What is the target? It is an ArsR family transcriptional regulator from the archaeon *Halococcus*, and the chain shown may be only one domain of it. Proteins of this family typically bind DNA and switch genes off.

Target sequence: MTAFSESVEQQRFDRLMSLSPSAKLVFVVLQNDHPLTTQEIHEETLLPPRTARYALNKLTDADIINKRVNPHEPRSQLYTPQPVAER

What is the starting binder? It is a nanobody, a single antibody domain that reaches its target mainly through three loops, CDR1, CDR2 and CDR3. Residues are numbered sequentially along each chain, not by an antibody scheme.

Starting binder sequence: QVQLVESGGGSVQAGGSLRLSCAASGTNFRLLFMGWFRQAPGKEREGVAALLWEDGSTYYADSVKGRFTVSLDNAKNTVYLQMNSLKPEDTALYYCAAIVLEYYGGGYRPLGYYWGQGTQVTVSA

Co-folded model of the target and the binder:
Amino acid sequence: MTAFSESVEQQRFDRLMSLSPSAKLVFVVLQNDHPLTTQEIHEETLLPPRTARYALNKLTDADIINKRVNPHEPRSQLYTPQPVAER
Amino acid sequence: QVQLVESGGGSVQAGGSLRLSCAASGTNFRLLFMGWFRQAPGKEREGVAALLWEDGSTYYADSVKGRFTVSLDNAKNTVYLQMNSLKPEDTALYYCAAIVLEYYGGGYRPLGYYWGQGTQVTVSA
Repeated sequence: MTAFSESVEQQRFDRLMSLSPSAKLVFVVLQNDHPLTTQEIHEETLLPPRTARYALNKLTDADIINKRVNPHEPRSQLYTPQPVAER
Repeated sequence: QVQLVESGGGSVQAGGSLRLSCAASGTNFRLLFMGWFRQAPGKEREGVAALLWEDGSTYYADSVKGRFTVSLDNAKNTVYLQMNSLKPEDTALYYCAAIVLEYYGGGYRPLGYYWGQGTQVTVSA
């Protein structure tokens, strides 16, 4: 029996493609400009903050982006993208 | 490679209307998002209107809600921005932006982000 595996980056890309259009939009924005807070993502995407937070949660749960405490404002989160497959 | 071309800008009196268009051209791509951004002299670029291609959802800056409408023509890979009740504050260089999934050779690139060169809108009092 022959087993085939995909790279972590290809698996991440596949998970990303299964998410909502708003999540895909937020991810591409983060690829081009990171780290960002939720408010900055709202400003760059026009997504309502509730929609942006939902998209960020889905991306985080799918292990496509990372979040961390903002050292300059500990009550907010900073988001950065993880690599996805590029051919 | 994908190219975006805006058109429809111009000068109009306050209260007037303009319709911008942005056409995406190229080979082996699928649109995921198209949106309009604007930049007035000495100011930062701001989002105006956005359309998520896959489900047709639209979003607008508060300053243009009720006055601007974004729509699409899927067959032409074109988005339109109908701007009504224009105000002098709407004067800016308007840019189209798109996010696409591109195909090339024996594979594809996951996502691409593209900008047009902009079209000027001037609204006189």

What does the site look like? On the target, helix residues F13, L16, M17, P21, L25 and V28 offer a greasy surface, and the loop L46 to P48 adds more. Charges sit around it: D14, E44 and E86 are acidic, K24 and R87 basic. In the starting model, the binder's F33 (CDR1) and L52 (CDR2) cover L25, Y59 (CDR2) covers the L46 to P48 loop, and CDR3 spans the helices and the chain end near R87.

How are the effects known? Structures and outcomes alike are computed, read from how a structure prediction model scores the interface; nothing here is measured.

What happens with D55->S/Y108->H, one edit in CDR2 and one in CDR3? This variant is predicted to bind worse, so the starting design stays the running best. The binder's D55 touches the target's P21 only lightly and Y108 rests against F13; S55 and H108 both lose contact. The smaller, more polar side chains probably suit this greasy patch less well, though the pair cannot say which edit matters more.

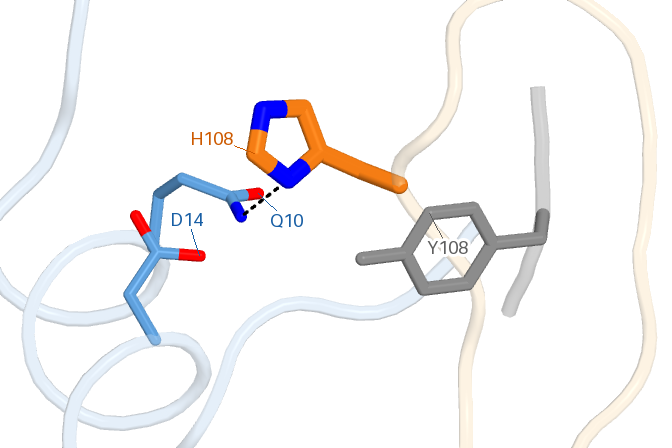
Close-up of Y108->H, with the old binder laid onto the new pose: old side chain gray, new one orange, target residues Q10 and D14 blue. Throughout, dashed lines are the polar contacts of just the one model drawn; the discussion ignores those that don't recur across predictions.

What do G105->P/P110->Y do, both in CDR3? Predicted binding is improved, and this variant becomes the running best. Neither G105 nor P105 touches the target. P110 sits against the target's A85 and E86, while Y110 keeps only E86. Nearby, the binder's R109 gains a salt bridge with D14 and L111 reaches F13. Those neighboring gains may explain the result, but credit belongs to the pair.

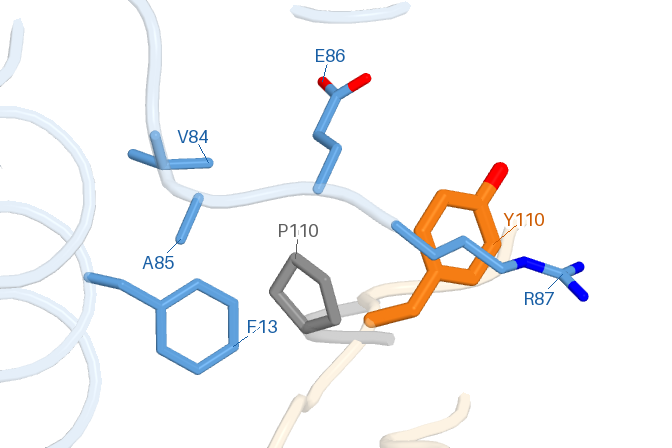
Close-up of P110->Y with target residues F13, V84, A85, E86 and R87.

How does the running best take L52->D/R109->H, in CDR2 and CDR3? The variant is predicted to be strongly deleterious and is dropped. The binder's L52 covers the target's P21, S22 and L25, but D52 keeps only P21. H109 still touches F13 yet loses R109's salt bridge with D14, and E54 loses its own with K24. A charge replacing a greasy side chain and a lost charge pair could both contribute.

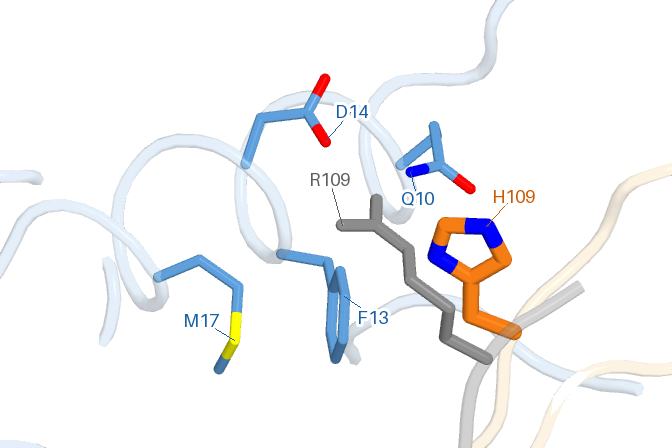
Close-up of R109->H with target residues Q10, F13, D14 and M17.

And R109->I/Y113->R, both in CDR3? This is expected to hurt badly, and the running best stands. I109 keeps the contact with the target's F13 but cannot pair with D14. Y113 lies against V28 and N32, whereas R113 holds only N32. Removing one useful charge and placing another beside greasy V28 is a plausible cause, with the two shares unresolved.

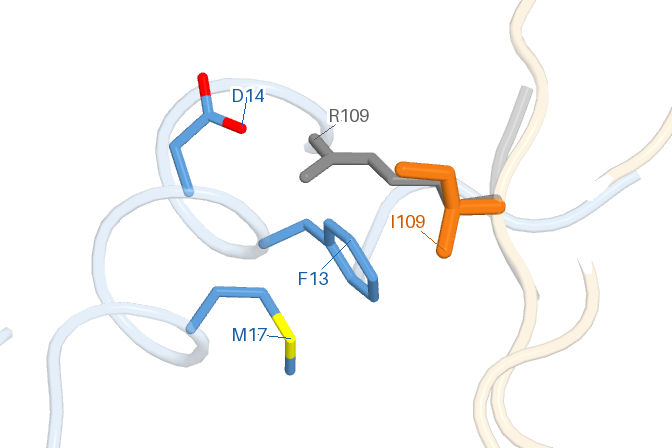
Close-up of R109->I with target residues F13, D14 and M17.

What does L52->D do alone? It is predicted to be deleterious, so L52 stays. D52 only grazes the target's P21 and S22 and no longer reaches L25. The binder's F33 picks up P21, S22 and L47, but E54 loses its salt bridge with K24 and L111 its contact with F13. An acidic side chain is probably a poor match for this greasy patch.

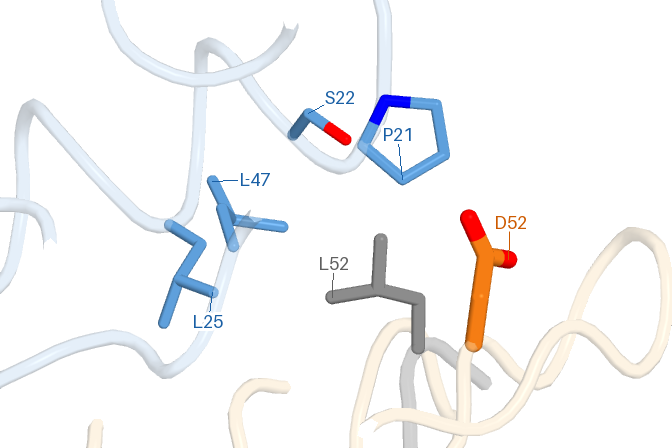
Close-up of L52->D with target residues P21, S22, L25 and L47.

What about F33->W/L111->H, in CDR1 and CDR3? Predicted binding is reduced, and the running best is kept. W33 holds the target's L25 and adds T45, with a hydrogen bond to that residue's backbone. L111, however, lies against F13, M17 and V28, and H111 touches none of them. Losing that greasy contact may outweigh what W33 gains, though the edits are not tested apart.

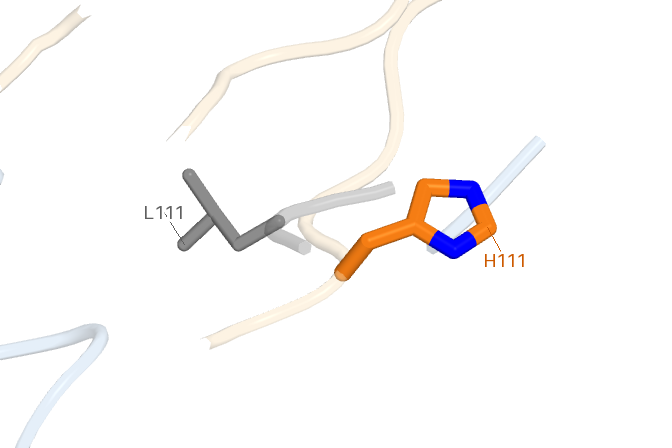
Close-up of L111->H, with the old binder laid onto the new pose; no target residue is close enough to be drawn.

What does R109->T do in CDR3? This single edit is predicted to bind worse and is not carried forward. T109 still touches the target's F13, but the salt bridge with D14 is gone, as is the contact of the binder's D55 with P21. The likeliest reason is the missing positive charge opposite D14.

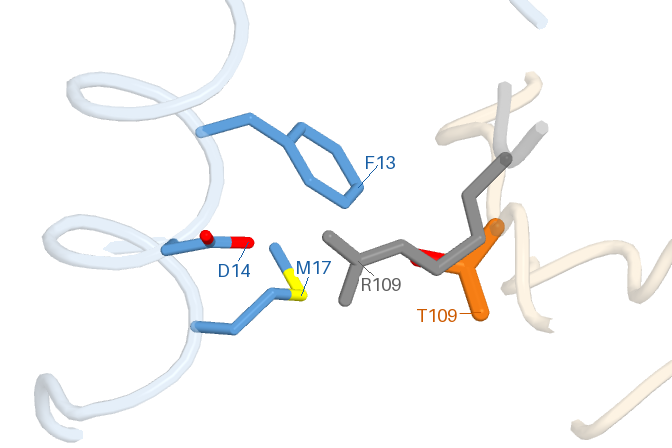
Close-up of R109->T with target residues F13, D14 and M17.

Does Y108->T, also in CDR3, change anything? It is predicted to be neutral, and the running best stays as it is. Y108 has no lasting target contact in this design, whereas T108 sits against the target's E86 and R87 and forms hydrogen bonds with the backbone of R87. The contacts do not explain why these additions bring no gain.

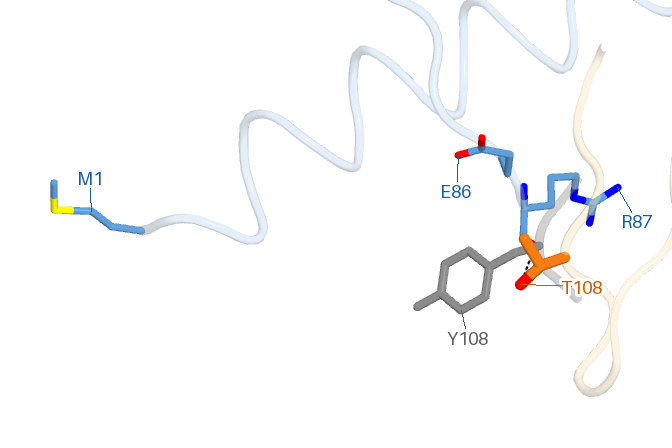
Close-up of Y108->T with target residues M1, E86 and R87.

What if F33->L/R109->T are made together, in CDR1 and CDR3? The variant is predicted to be far worse, and it is set aside. L33 still meets the target's L25 and T109 still meets F13, but the salt bridge with D14 is lost and the whole pose shifts. A smaller side chain without an aromatic ring and a missing charge may both weaken the fit.

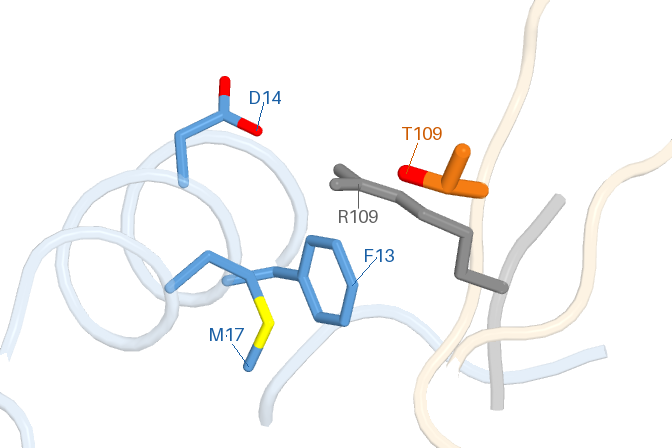
Close-up of R109->T, made together with F33->L, with target residues F13, D14 and M17.

How do L52->G/Y104->F fare, in CDR2 and CDR3? They are expected to hurt a great deal, so neither is kept. G52 has no side chain to cover the target's P21, S22 and L25, and F104 loses Y104's contact with R87. The binder's E54 also lets go of P21 and K24. Lost greasy cover at position 52 is a reasonable suspect, but the pair leaves it unproven.

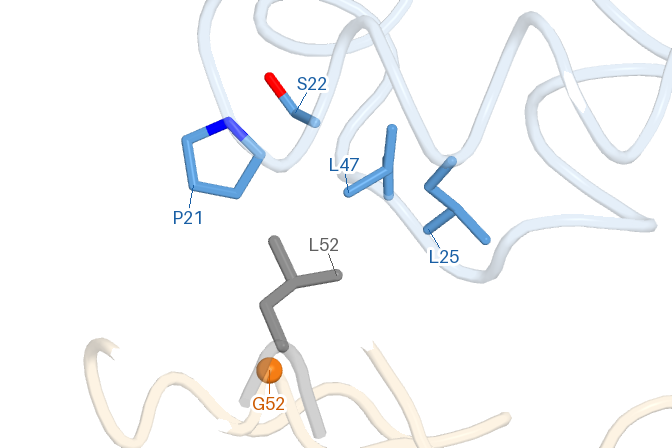
Close-up of L52->G with target residues P21, S22, L25 and L47.

And F33->L by itself? Predicted binding is greatly reduced, and F33 remains. L33 still touches the target's L25, but the binder's I99 loses L25 and L111 loses V28. New contacts appear too, including a salt bridge between the binder's E102 and the target's R87. The smaller, non-aromatic side chain may fill the space less well, though the contacts do not fully account for so large a drop.

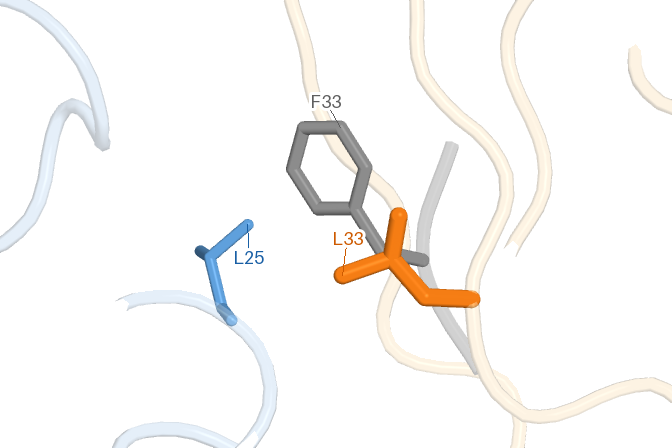
Close-up of F33->L with target residue L25.

What do E54->Q/L111->M do, in CDR2 and CDR3? They are predicted to be deleterious, and the running best holds. Q54 still touches the target's P21 but has no charge to pair with K24. M111 keeps F13, M17 and V28 and even adds L16. The lost charge may matter, but the two edits are not separated.

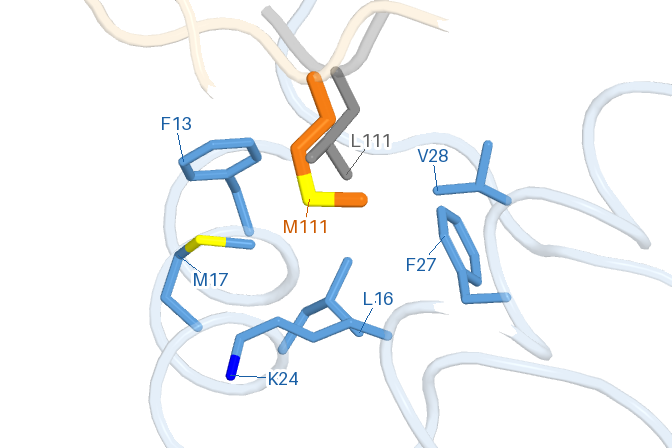
Close-up of L111->M with target residues F13, L16, M17, K24, F27 and V28.

What about Y59->S/Y114->F, in CDR2 and CDR3? This variant is predicted to be much worse and goes no further. Y59 covers the target's L46, L47 and P48, while S59 only brushes L46. Position 114 has no lasting target contact before or after. The loss of a large aromatic side chain from the greasy loop is the likelier cause, though Y114->F is not tested alone.

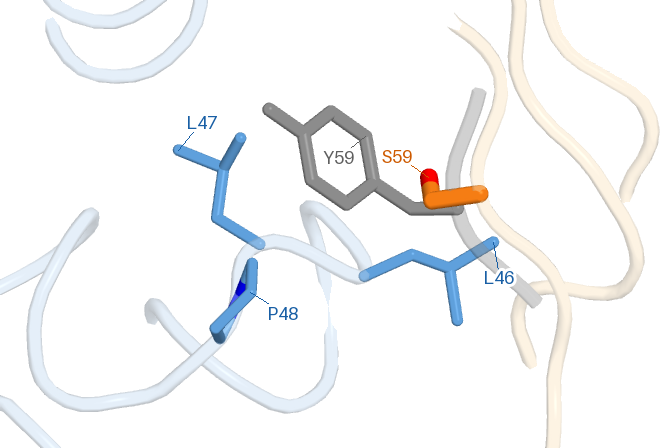
Close-up of Y59->S with target residues L46, L47 and P48.

What does I99->L do in CDR3? It is predicted to be beneficial, and L99 enters the running best. L99 keeps I99's contacts with the target's L25 and V28 and adds K24. The binder's L111 also reaches K24, and R109 reaches M17. Not everything improves: L52 loses L25, and E54 loses its salt bridge with K24. The two side chains are equally greasy, so the difference probably lies in shape.

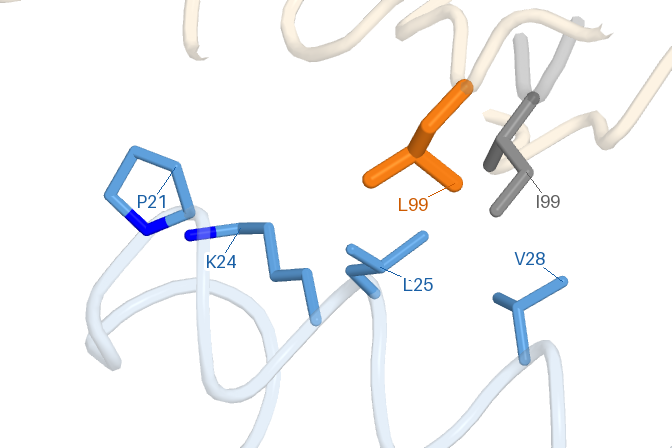
Close-up of I99->L with target residues P21, K24, L25 and V28.

How does the new running best take L52->H/G106->Q, in CDR2 and CDR3? Predicted binding is unchanged, and neither edit is adopted. L52 now touches the target's P21, S22 and L47 only lightly; H52 settles against L47. The binder's E54 gains hydrogen bonds to S22, but Y59 loses P48. Position 106 stays out of contact. Gains and losses may simply cancel.

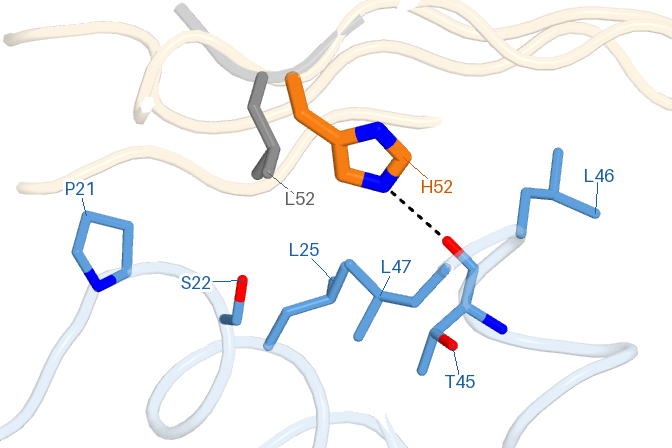
Close-up of L52->H with target residues P21, S22, L25, T45, L46 and L47.

And L101->E/Y108->W, both in CDR3? The variant is predicted to bind better, and it becomes the running best. L101 only grazes the target's M17; E101 sits firmly against it and forms a salt bridge with K24. Y108 touches R87, and W108 covers both E86 and R87. The new charge pair and the larger aromatic surface may each help, but only their sum is known. One blemish is the binder's R30, now near the like-charged K24.

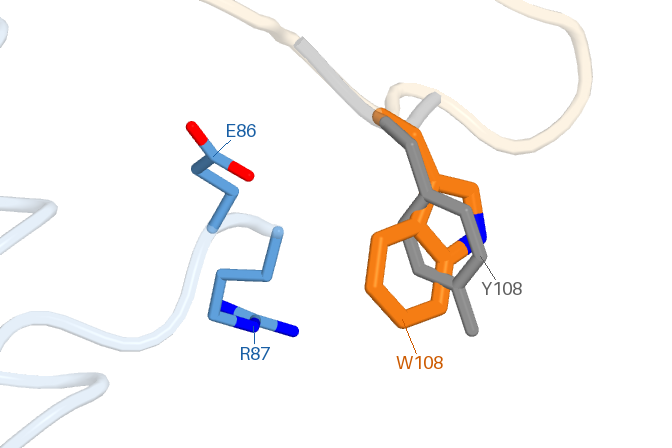
Close-up of Y108->W with target residues E86 and R87.

Which design is the overall best? It is this last one, carrying G105->P, P110->Y, I99->L, L101->E and Y108->W, and it is predicted to bind far better than the start.

Final binder sequence: QVQLVESGGGSVQAGGSLRLSCAASGTNFRLLFMGWFRQAPGKEREGVAALLWEDGSTYYADSVKGRFTVSLDNAKNTVYLQMNSLKPEDTALYYCAALVEEYYPGGWRYLGYYWGQGTQVTVSA

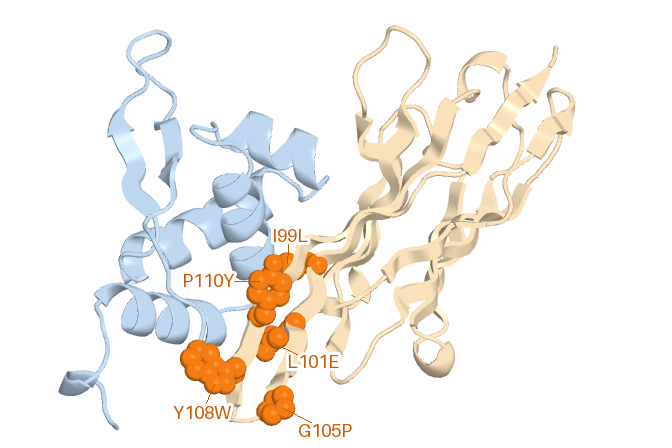
The whole final complex, target pale blue and binder pale orange, with the side chains that differ from the start as orange spheres.

What, then, does this target want from a binder? The predictions favor greasy cover over its helices, framed by well-placed charges. At position 33 they favor phenylalanine over the smaller leucine; tryptophan is seen only beside another edit. Position 52 should avoid aspartate, while histidine looks tolerable in its one pairing. Position 99 prefers leucine to isoleucine, against the target's K24, L25 and V28. Arginine at 109, facing D14, is the clearest charge to keep, since threonine alone is predicted to hurt.

Other lessons are less certain, because the edits came in pairs. A large aromatic at 59 seems to suit the L46 to P48 loop, and leucine at 111 seems safer than histidine or methionine. Glutamate at 101 looks promising opposite K24, as does tryptophan at 108 near E86 and R87. Glutamate at 54 is worth keeping, although its salt bridge with K24 is not essential: I99->L is predicted to help even as that bridge disappears. What to avoid is a charge set against the greasy patch, or a small side chain where a large one provides cover.